Nanobody design against a VOC family protein

The target was a VOC family protein from Alphaproteobacteria.

Target sequence, possibly a single domain of the protein: MTPALVPELSVTDWRATQSVLHTLGFTTKYERPDEGFAYLTREGADLMIDQIGTGRDFDSNLTPPLGRGLNLQIRVTDAQSLYAAAQSANLPIPLPLEDKWYRTPAGQEGNRQFIAALPDGYLLRFYQDLGTKP

Starting nanobody, numbered sequentially rather than by an antibody scheme: QVQLVESGGGLVQAGGTLKLSCAASGSFSGIYYMAWYRQAPGKQRELVASISYSDIIKYADSVKGRFTISKDNAENTLYLRMNSLKPEDTAVYYCKAIVLAGAAYQDYWGQGTQVTVSS

All structures and binding effects described here were computed, and none was measured.

The first variant, I98R in the nanobody's CDR3, came out behind the starting design in the prediction. It exchanged a branched hydrocarbon for a long, positively charged side chain. Neither design could be placed on the target with confidence, so no contact explained the difference. The starting design remained the baseline, the best design so far.

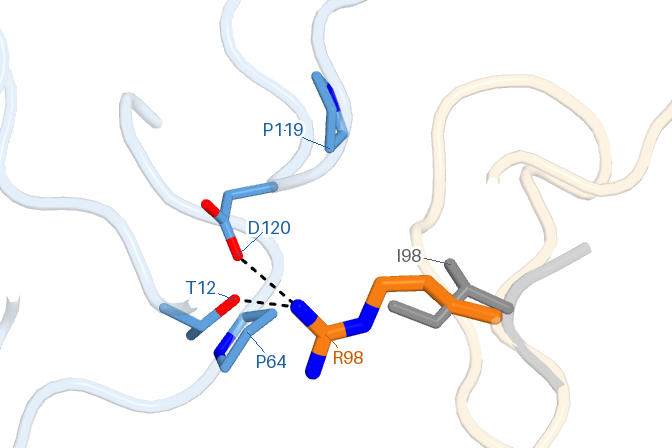
I98R near target Thr12, Pro64, Pro119 and Asp120, with the old binder laid onto the new pose, the old side chain in gray, the new one in orange and target residues in blue. Dashes in these pictures mark polar contacts in a single prediction; only those that persist from model to model count as bonds in the text.

Y105F, also in CDR3, was expected to reduce affinity. The replacement kept the aromatic ring and removed its hydroxyl. The binding position stayed uncertain, so the loss could not be traced to a hydrogen bond.

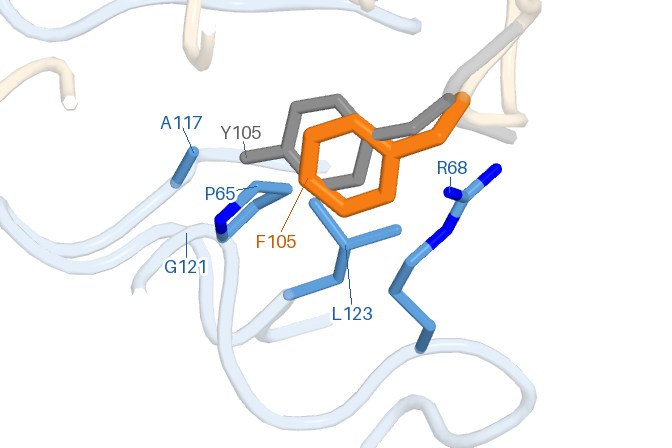
Y105F with target Pro65, Arg68, Ala117, Gly121 and Leu123.

S54L/L100W/D107N was predicted to destabilize the complex. It put a hydrophobic side chain into CDR2, while CDR3 gained a bulky ring and lost a negative charge. No reliable docking emerged, and the effects of the three replacements could not be separated.

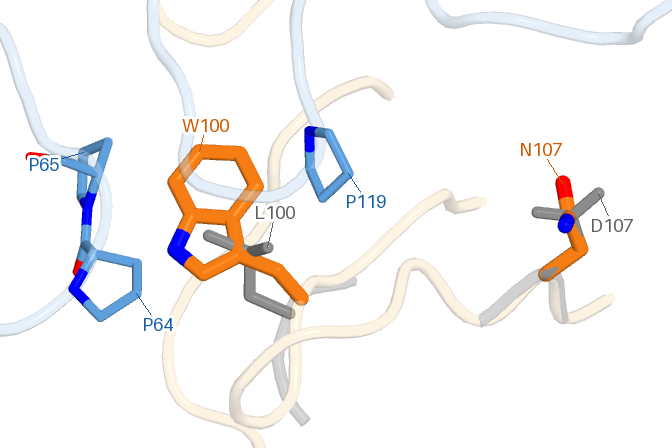
L100W and D107N near target Pro64, Pro65 and Pro119, with the old binder laid onto the new pose.

With D107Y, the variant came out behind in the prediction. An aromatic ring in place of the CDR3 carboxylate offered more surface for packing, but the model still found no convincing way to seat the nanobody, leaving the result unexplained.

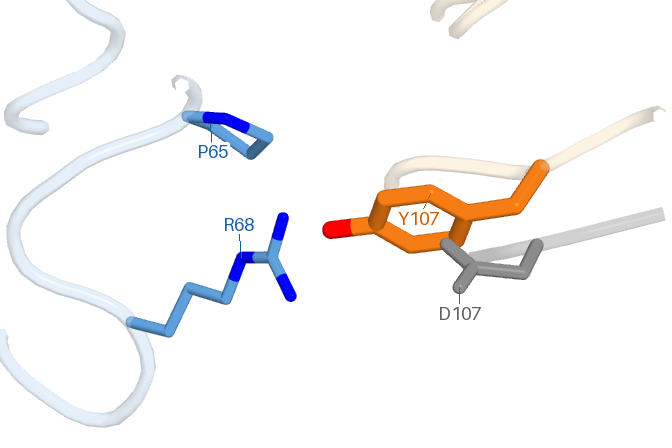
D107Y with target Pro65 and Arg68.

I98T was expected to enhance affinity. The nanobody now took up a defined position, with its Thr98 resting against Pro65 in a target loop. Threonine is branched like isoleucine but smaller and more polar, which may have helped CDR3 settle beside the proline ring. This variant became the baseline.

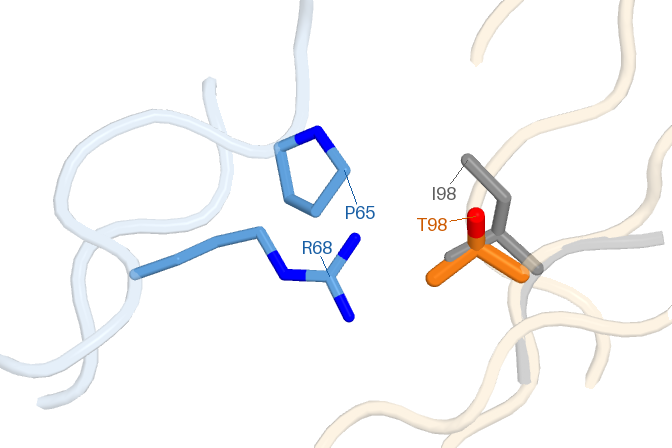
I98T with target Pro65 and Arg68.

With G30N/Y32L/T98R, the modelled interface improved, and the nanobody shifted on the target. In CDR1, Gly30 had made no lasting contact, whereas Asn30 lay against target Pro92 and Ile93 and hydrogen-bonded to the Ile93 backbone. The binder's Tyr32 had packed against target Pro65 and Gly121 and bonded to the backbone of Pro119 and Gly121. Leu32 gave up those bonds, kept the packing and added target Pro64. In CDR3, Arg98 traded threonine's contact with target Pro65 for a hydrogen bond to the Pro64 backbone. This chemistry suited proline-rich loops, which offer nonpolar rings to leucine and backbone carbonyls to donors such as asparagine and arginine.

In the new position, the binder's Tyr53 met target Leu91 and Leu118 and bonded to the Ala117 backbone, and its Lys96 no longer sat near the similarly charged target Arg68. Binder Tyr33 left target Pro65, and binder Tyr105 lost a bond to the Gly121 backbone. No single replacement could be credited, although Arg98 had fared poorly in the starting design, suggesting that its value depended on its neighbors. All three were carried into the baseline.

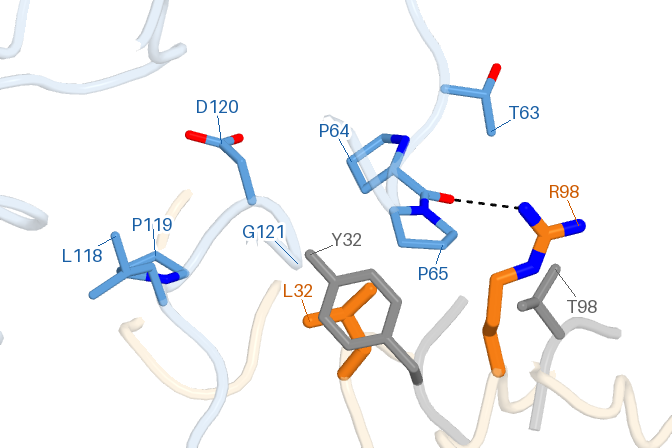
Y32L and T98R with target Thr63, Pro64, Pro65, Leu118, Pro119, Asp120 and Gly121.

L100V in CDR3 was predicted to destabilize the complex severely. The binder's Leu100 had touched both Pro65 and Pro94 of the target, and with valine the nanobody no longer had a dependable position. Valine is a carbon shorter and branches next to the backbone, so it may have lacked the reach or shape for this site.

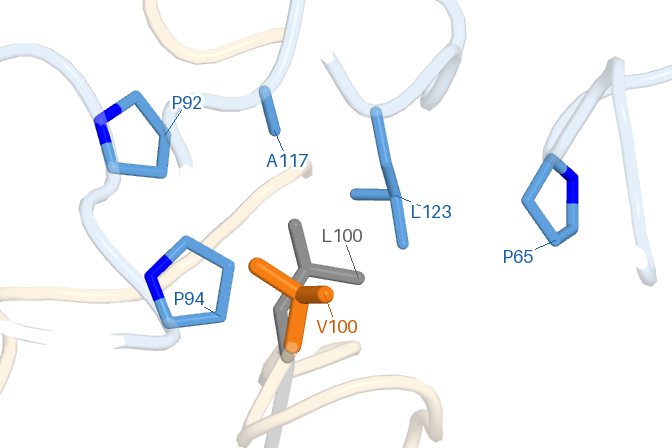
L100V with target Pro65, Pro92, Pro94, Ala117 and Leu123.

A103E, further along CDR3, came out ahead in the prediction. The binder's Ala103 had only grazed target Leu123. Glu103 packed against that leucine, hydrogen-bonded to target Asn71 and formed a salt bridge with target Arg125. The gain probably came from a side chain long enough to cover the leucine while bringing a negative charge to the arginine. Glu103 joined the baseline.

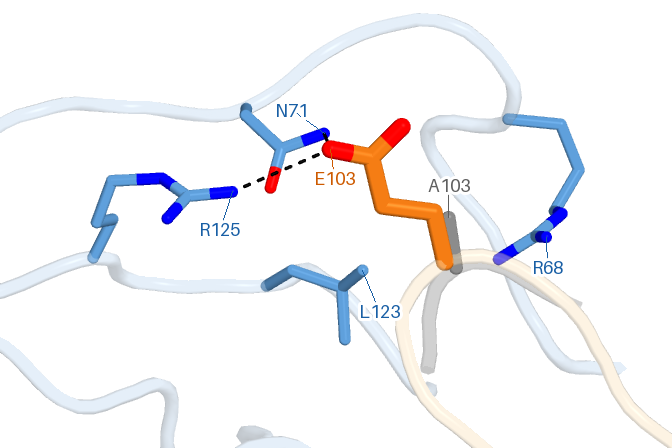
A103E with target Arg68, Asn71, Leu123 and Arg125.

L32V in CDR1 was expected to reduce affinity sharply. The binder's Leu32 had sat against target Pro64, Pro65 and Gly121, while the valine variant could not be docked reliably. Since both tyrosine and leucine had supported a defined complex, valine was perhaps too short to span these two target loops.

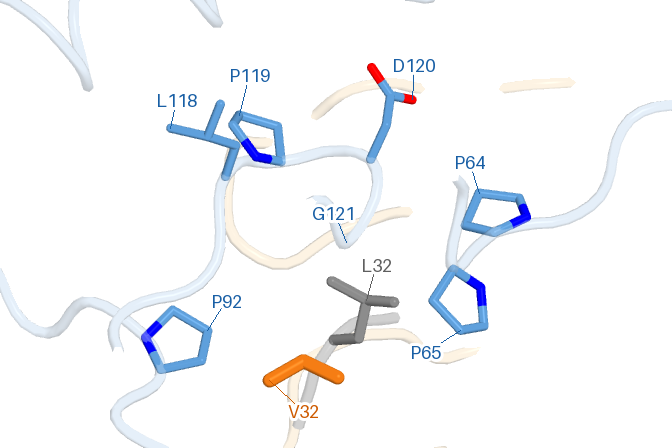
L32V near target Pro64, Pro65, Pro92, Leu118, Pro119, Asp120 and Gly121, with the variant laid onto the earlier design's pose.

With K58R in CDR2, the modelled interface deteriorated markedly. The binder's Lys58 had just brushed target Leu62, and Arg58 made similarly faint contact with target Thr12, Leu62, Thr63 and Pro64. Binder Arg98 gained packing against target Pro65, but binder Leu32 lost Pro64. The charge was unchanged, so the broader arginine head may have disturbed the fit along this loop, though such small contact changes hardly explained the size of the drop.

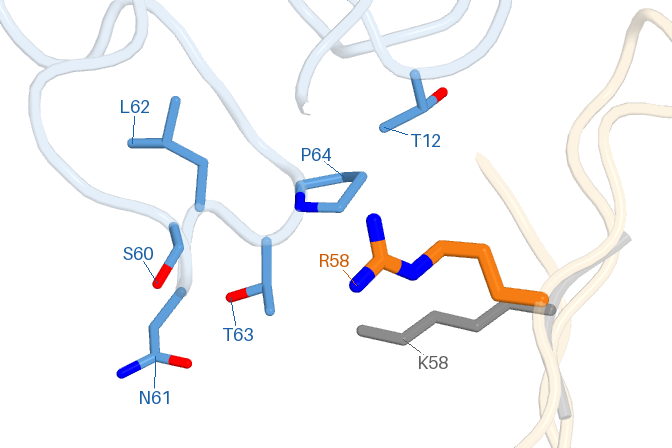
K58R with target Thr12, Ser60, Asn61, Leu62, Thr63 and Pro64.

L100V, tried on the baseline containing Glu103, came out behind in the prediction. This time the complex stayed defined, and Val100 touched target Pro94 as leucine had. Elsewhere, binder Leu32 lost target Pro64, while binder Arg98 gained Pro65 and binder Tyr105 bonded to the Gly121 backbone. The cost therefore seemed to lie in how the loops were seated.

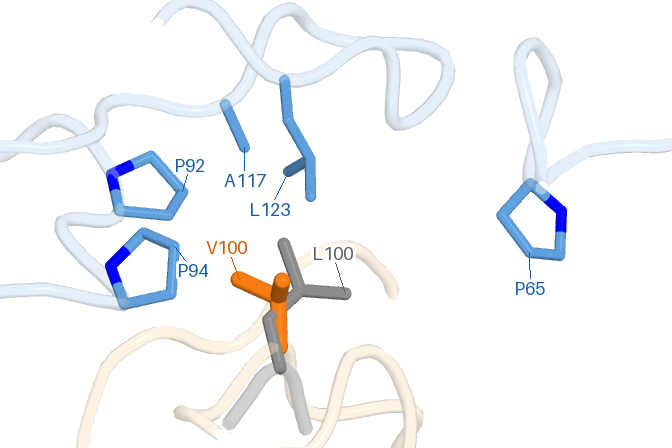
L100V with target Pro65, Pro92, Pro94, Ala117 and Leu123.

F28I in CDR1 left the predicted affinity essentially unchanged. Neither side chain made persistent contact with the target, which fitted the neutral result. Binder Asn30 lost its packing against target Pro92 and Ile93, while binder Arg98 gained packing against Pro65. The baseline kept Phe28.

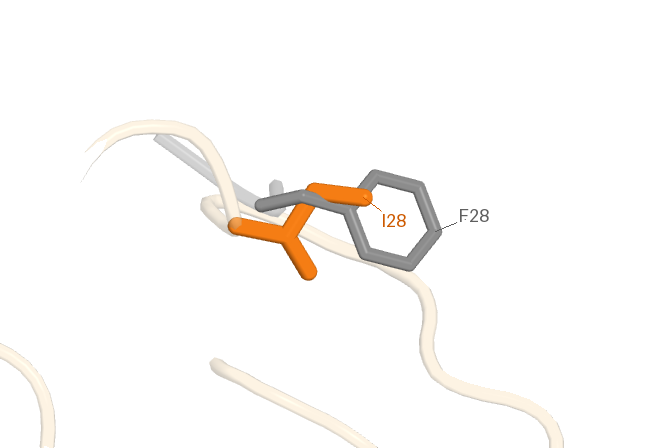
F28I, with no target residue close enough to be drawn.

A101K in CDR3 was predicted to stabilize the complex. Both alanine and lysine only skimmed target Pro94, so the contacts did not account for the gain. A flexible, charged side chain generally suits a position at the edge of an interface, but that was only a possible reason. Lys101 was carried into the baseline.

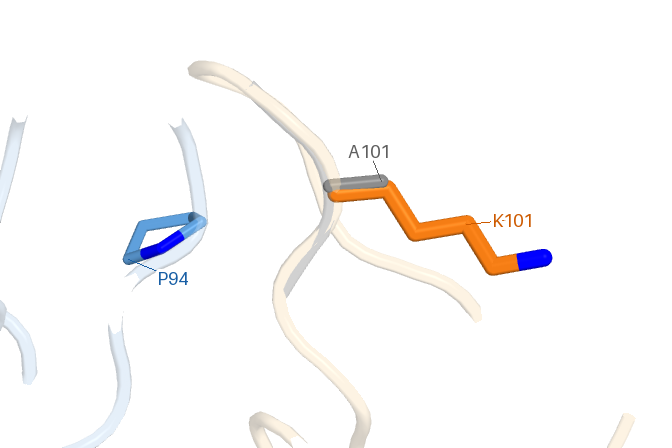
A101K with target Pro94.

S54T/K58R/L100V came out far behind in the prediction. The binder's Thr54 kept serine's contact with target Pro119, and Val100 kept leucine's with Pro94. Arg58 lightly touched target Leu62, Thr63 and Pro64, where lysine had held no regular contact. Binder Leu32 lost both Pro64 and Pro65, and binder Arg98 lost its bond to the Pro64 backbone. Binder Tyr105 gained packing and a backbone hydrogen bond at target Gly121, which apparently did not offset the looser hold on the proline pair. The variant did not show which replacement was responsible.

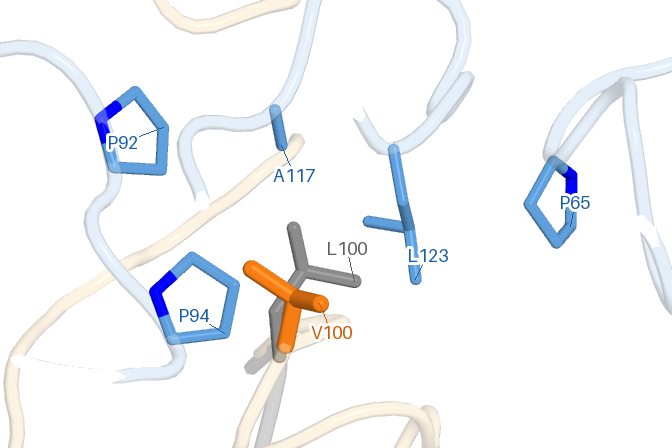
L100V with target Pro65, Pro92, Pro94, Ala117 and Leu123.

L100V alone, on the baseline containing Lys101, was expected to reduce affinity greatly. Contact with target Pro94 survived, but binder Leu32 again lost Pro64, and the backbone of binder Glu103 lost a hydrogen bond to target Arg68. Binder Arg98 came near that same arginine, an unfavorable pairing of positive charges, while binder Tyr105 again bonded to the Gly121 backbone. These changes suggested that Leu100 helped position the surrounding loops.

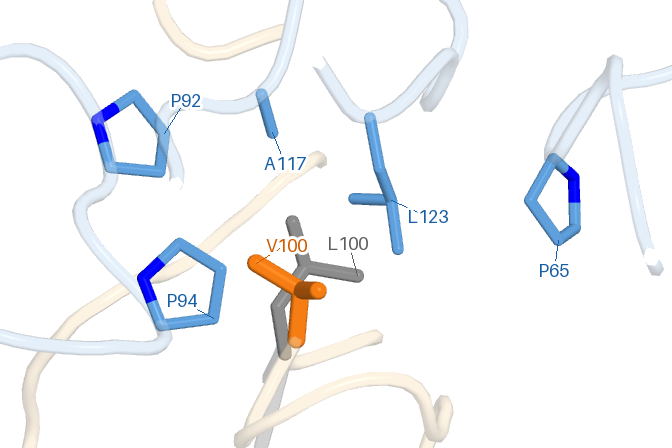
L100V with target Pro65, Pro92, Pro94, Ala117 and Leu123.

With Y33N/K58R/L100V, the modelled interface deteriorated. In CDR1, the ring of Tyr33 had lain against target Pro64, a contact the smaller, polar asparagine did not maintain. Binder Arg58 only grazed target Thr63, and Val100 stayed on Pro94. Binder Leu32 lost Pro64 and Pro65, the Glu103 backbone lost its bond to target Arg68, and binder Tyr105 again bonded to the Gly121 backbone. The drop was smaller than with L100V alone, so the replacements did not behave as a simple sum of penalties, and the effect of Y33N itself remained unknown.

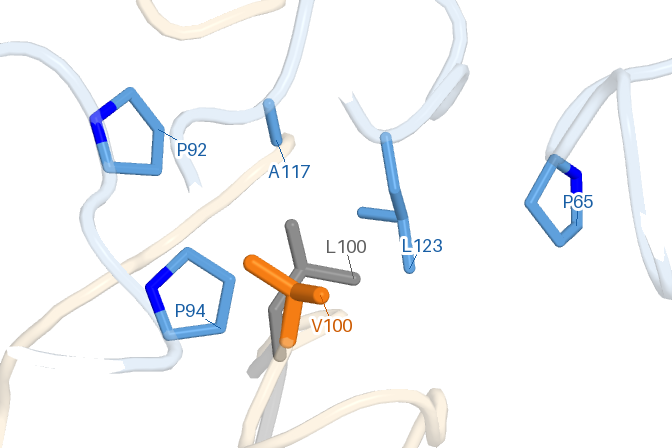
L100V with target Pro65, Pro92, Pro94, Ala117 and Leu123.

S54T in CDR2 was predicted to destabilize the complex. Threonine packed against target Pro119 as serine had, but the binder's nearby Ile56 lost contact with that proline. The added methyl group may have crowded a spot that the two binder residues had shared.

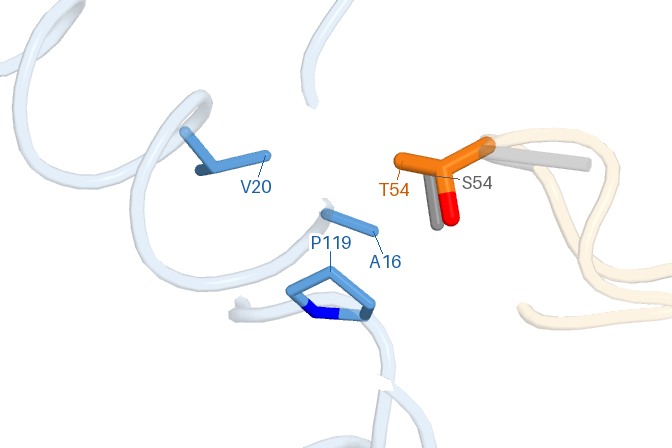
S54T with target Ala16, Val20 and Pro119.

Y53F, also in CDR2, came out behind in the prediction. The binder's Tyr53 had packed against target Leu91, Pro92, Leu118 and Pro119 and hydrogen-bonded to the Ala117 backbone. Phe53 lost that bond and the Leu91 contact while keeping the rest. The hydroxyl probably anchored the ring by satisfying a backbone group within an otherwise nonpolar patch.

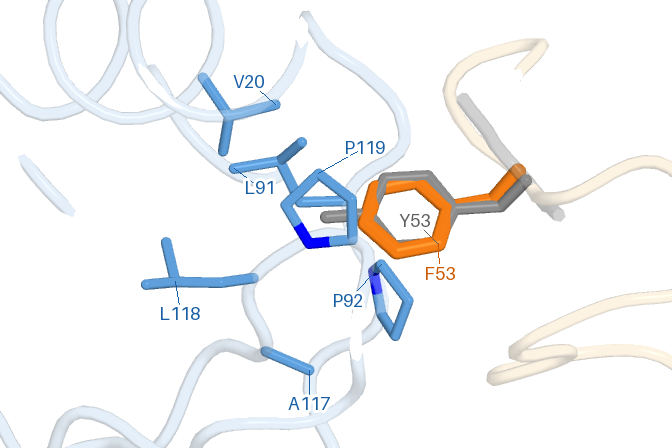
Y53F with target Val20, Leu91, Pro92, Ala117, Leu118 and Pro119.

The best design overall carried G30N/Y32L/I98R/A101K/A103E relative to the start. It came out far ahead of the starting nanobody in the prediction, although confidence in its modelled interface was only moderate.

Final nanobody: QVQLVESGGGLVQAGGTLKLSCAASGSFSNILYMAWYRQAPGKQRELVASISYSDIIKYADSVKGRFTISKDNAENTLYLRMNSLKPEDTAVYYCKARVLKGEAYQDYWGQGTQVTVSS

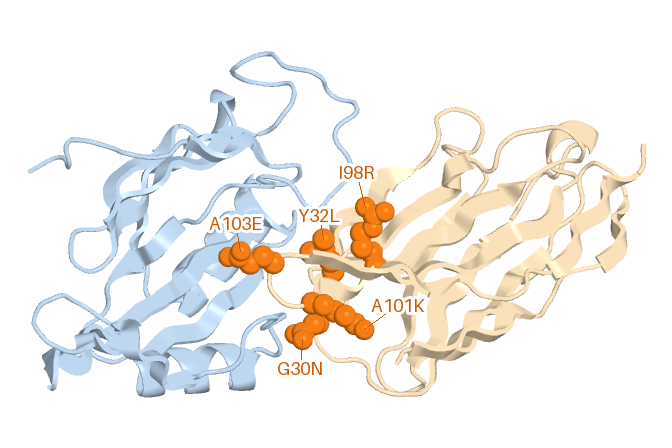
The whole final complex, with the target in pale blue, the binder in pale orange and the side chains that differ from the start as orange spheres.

Overall, the predictions favored a binder that covered the target's loop prolines with nonpolar side chains and hydrogen-bonded to the backbone beside them. Around target Pro64 and Pro65, that meant leucine at binder position 32, supported by the rings of Tyr33 and Tyr105 and a backbone bond from Arg98. Along target Pro92 to Pro94, it meant a hydrogen-bonding Asn30, a full-length Leu100 and a backbone-to-backbone bond from Gly102. Asn30, Leu32 and Arg98 had arrived as a set, so their separate contributions remained uncertain. Around target Ala117 to Pro119, the models favored Tyr53 with its hydroxyl and a small Ser54 beside Ile56, which also reached target Asp13 and Ala16. An acidic Glu103 suited target Leu123 and Arg125, and Lys101 was preferred over alanine for no clear structural reason.

The predictions argued against shortening binder Leu32 or Leu100 to valine, enlarging Ser54 to threonine, exchanging Lys58 for arginine and removing the Tyr53 hydroxyl. All were chemically conservative replacements, which suggested that this surface required a particular length and shape of side chain as well as the appropriate charge or polarity.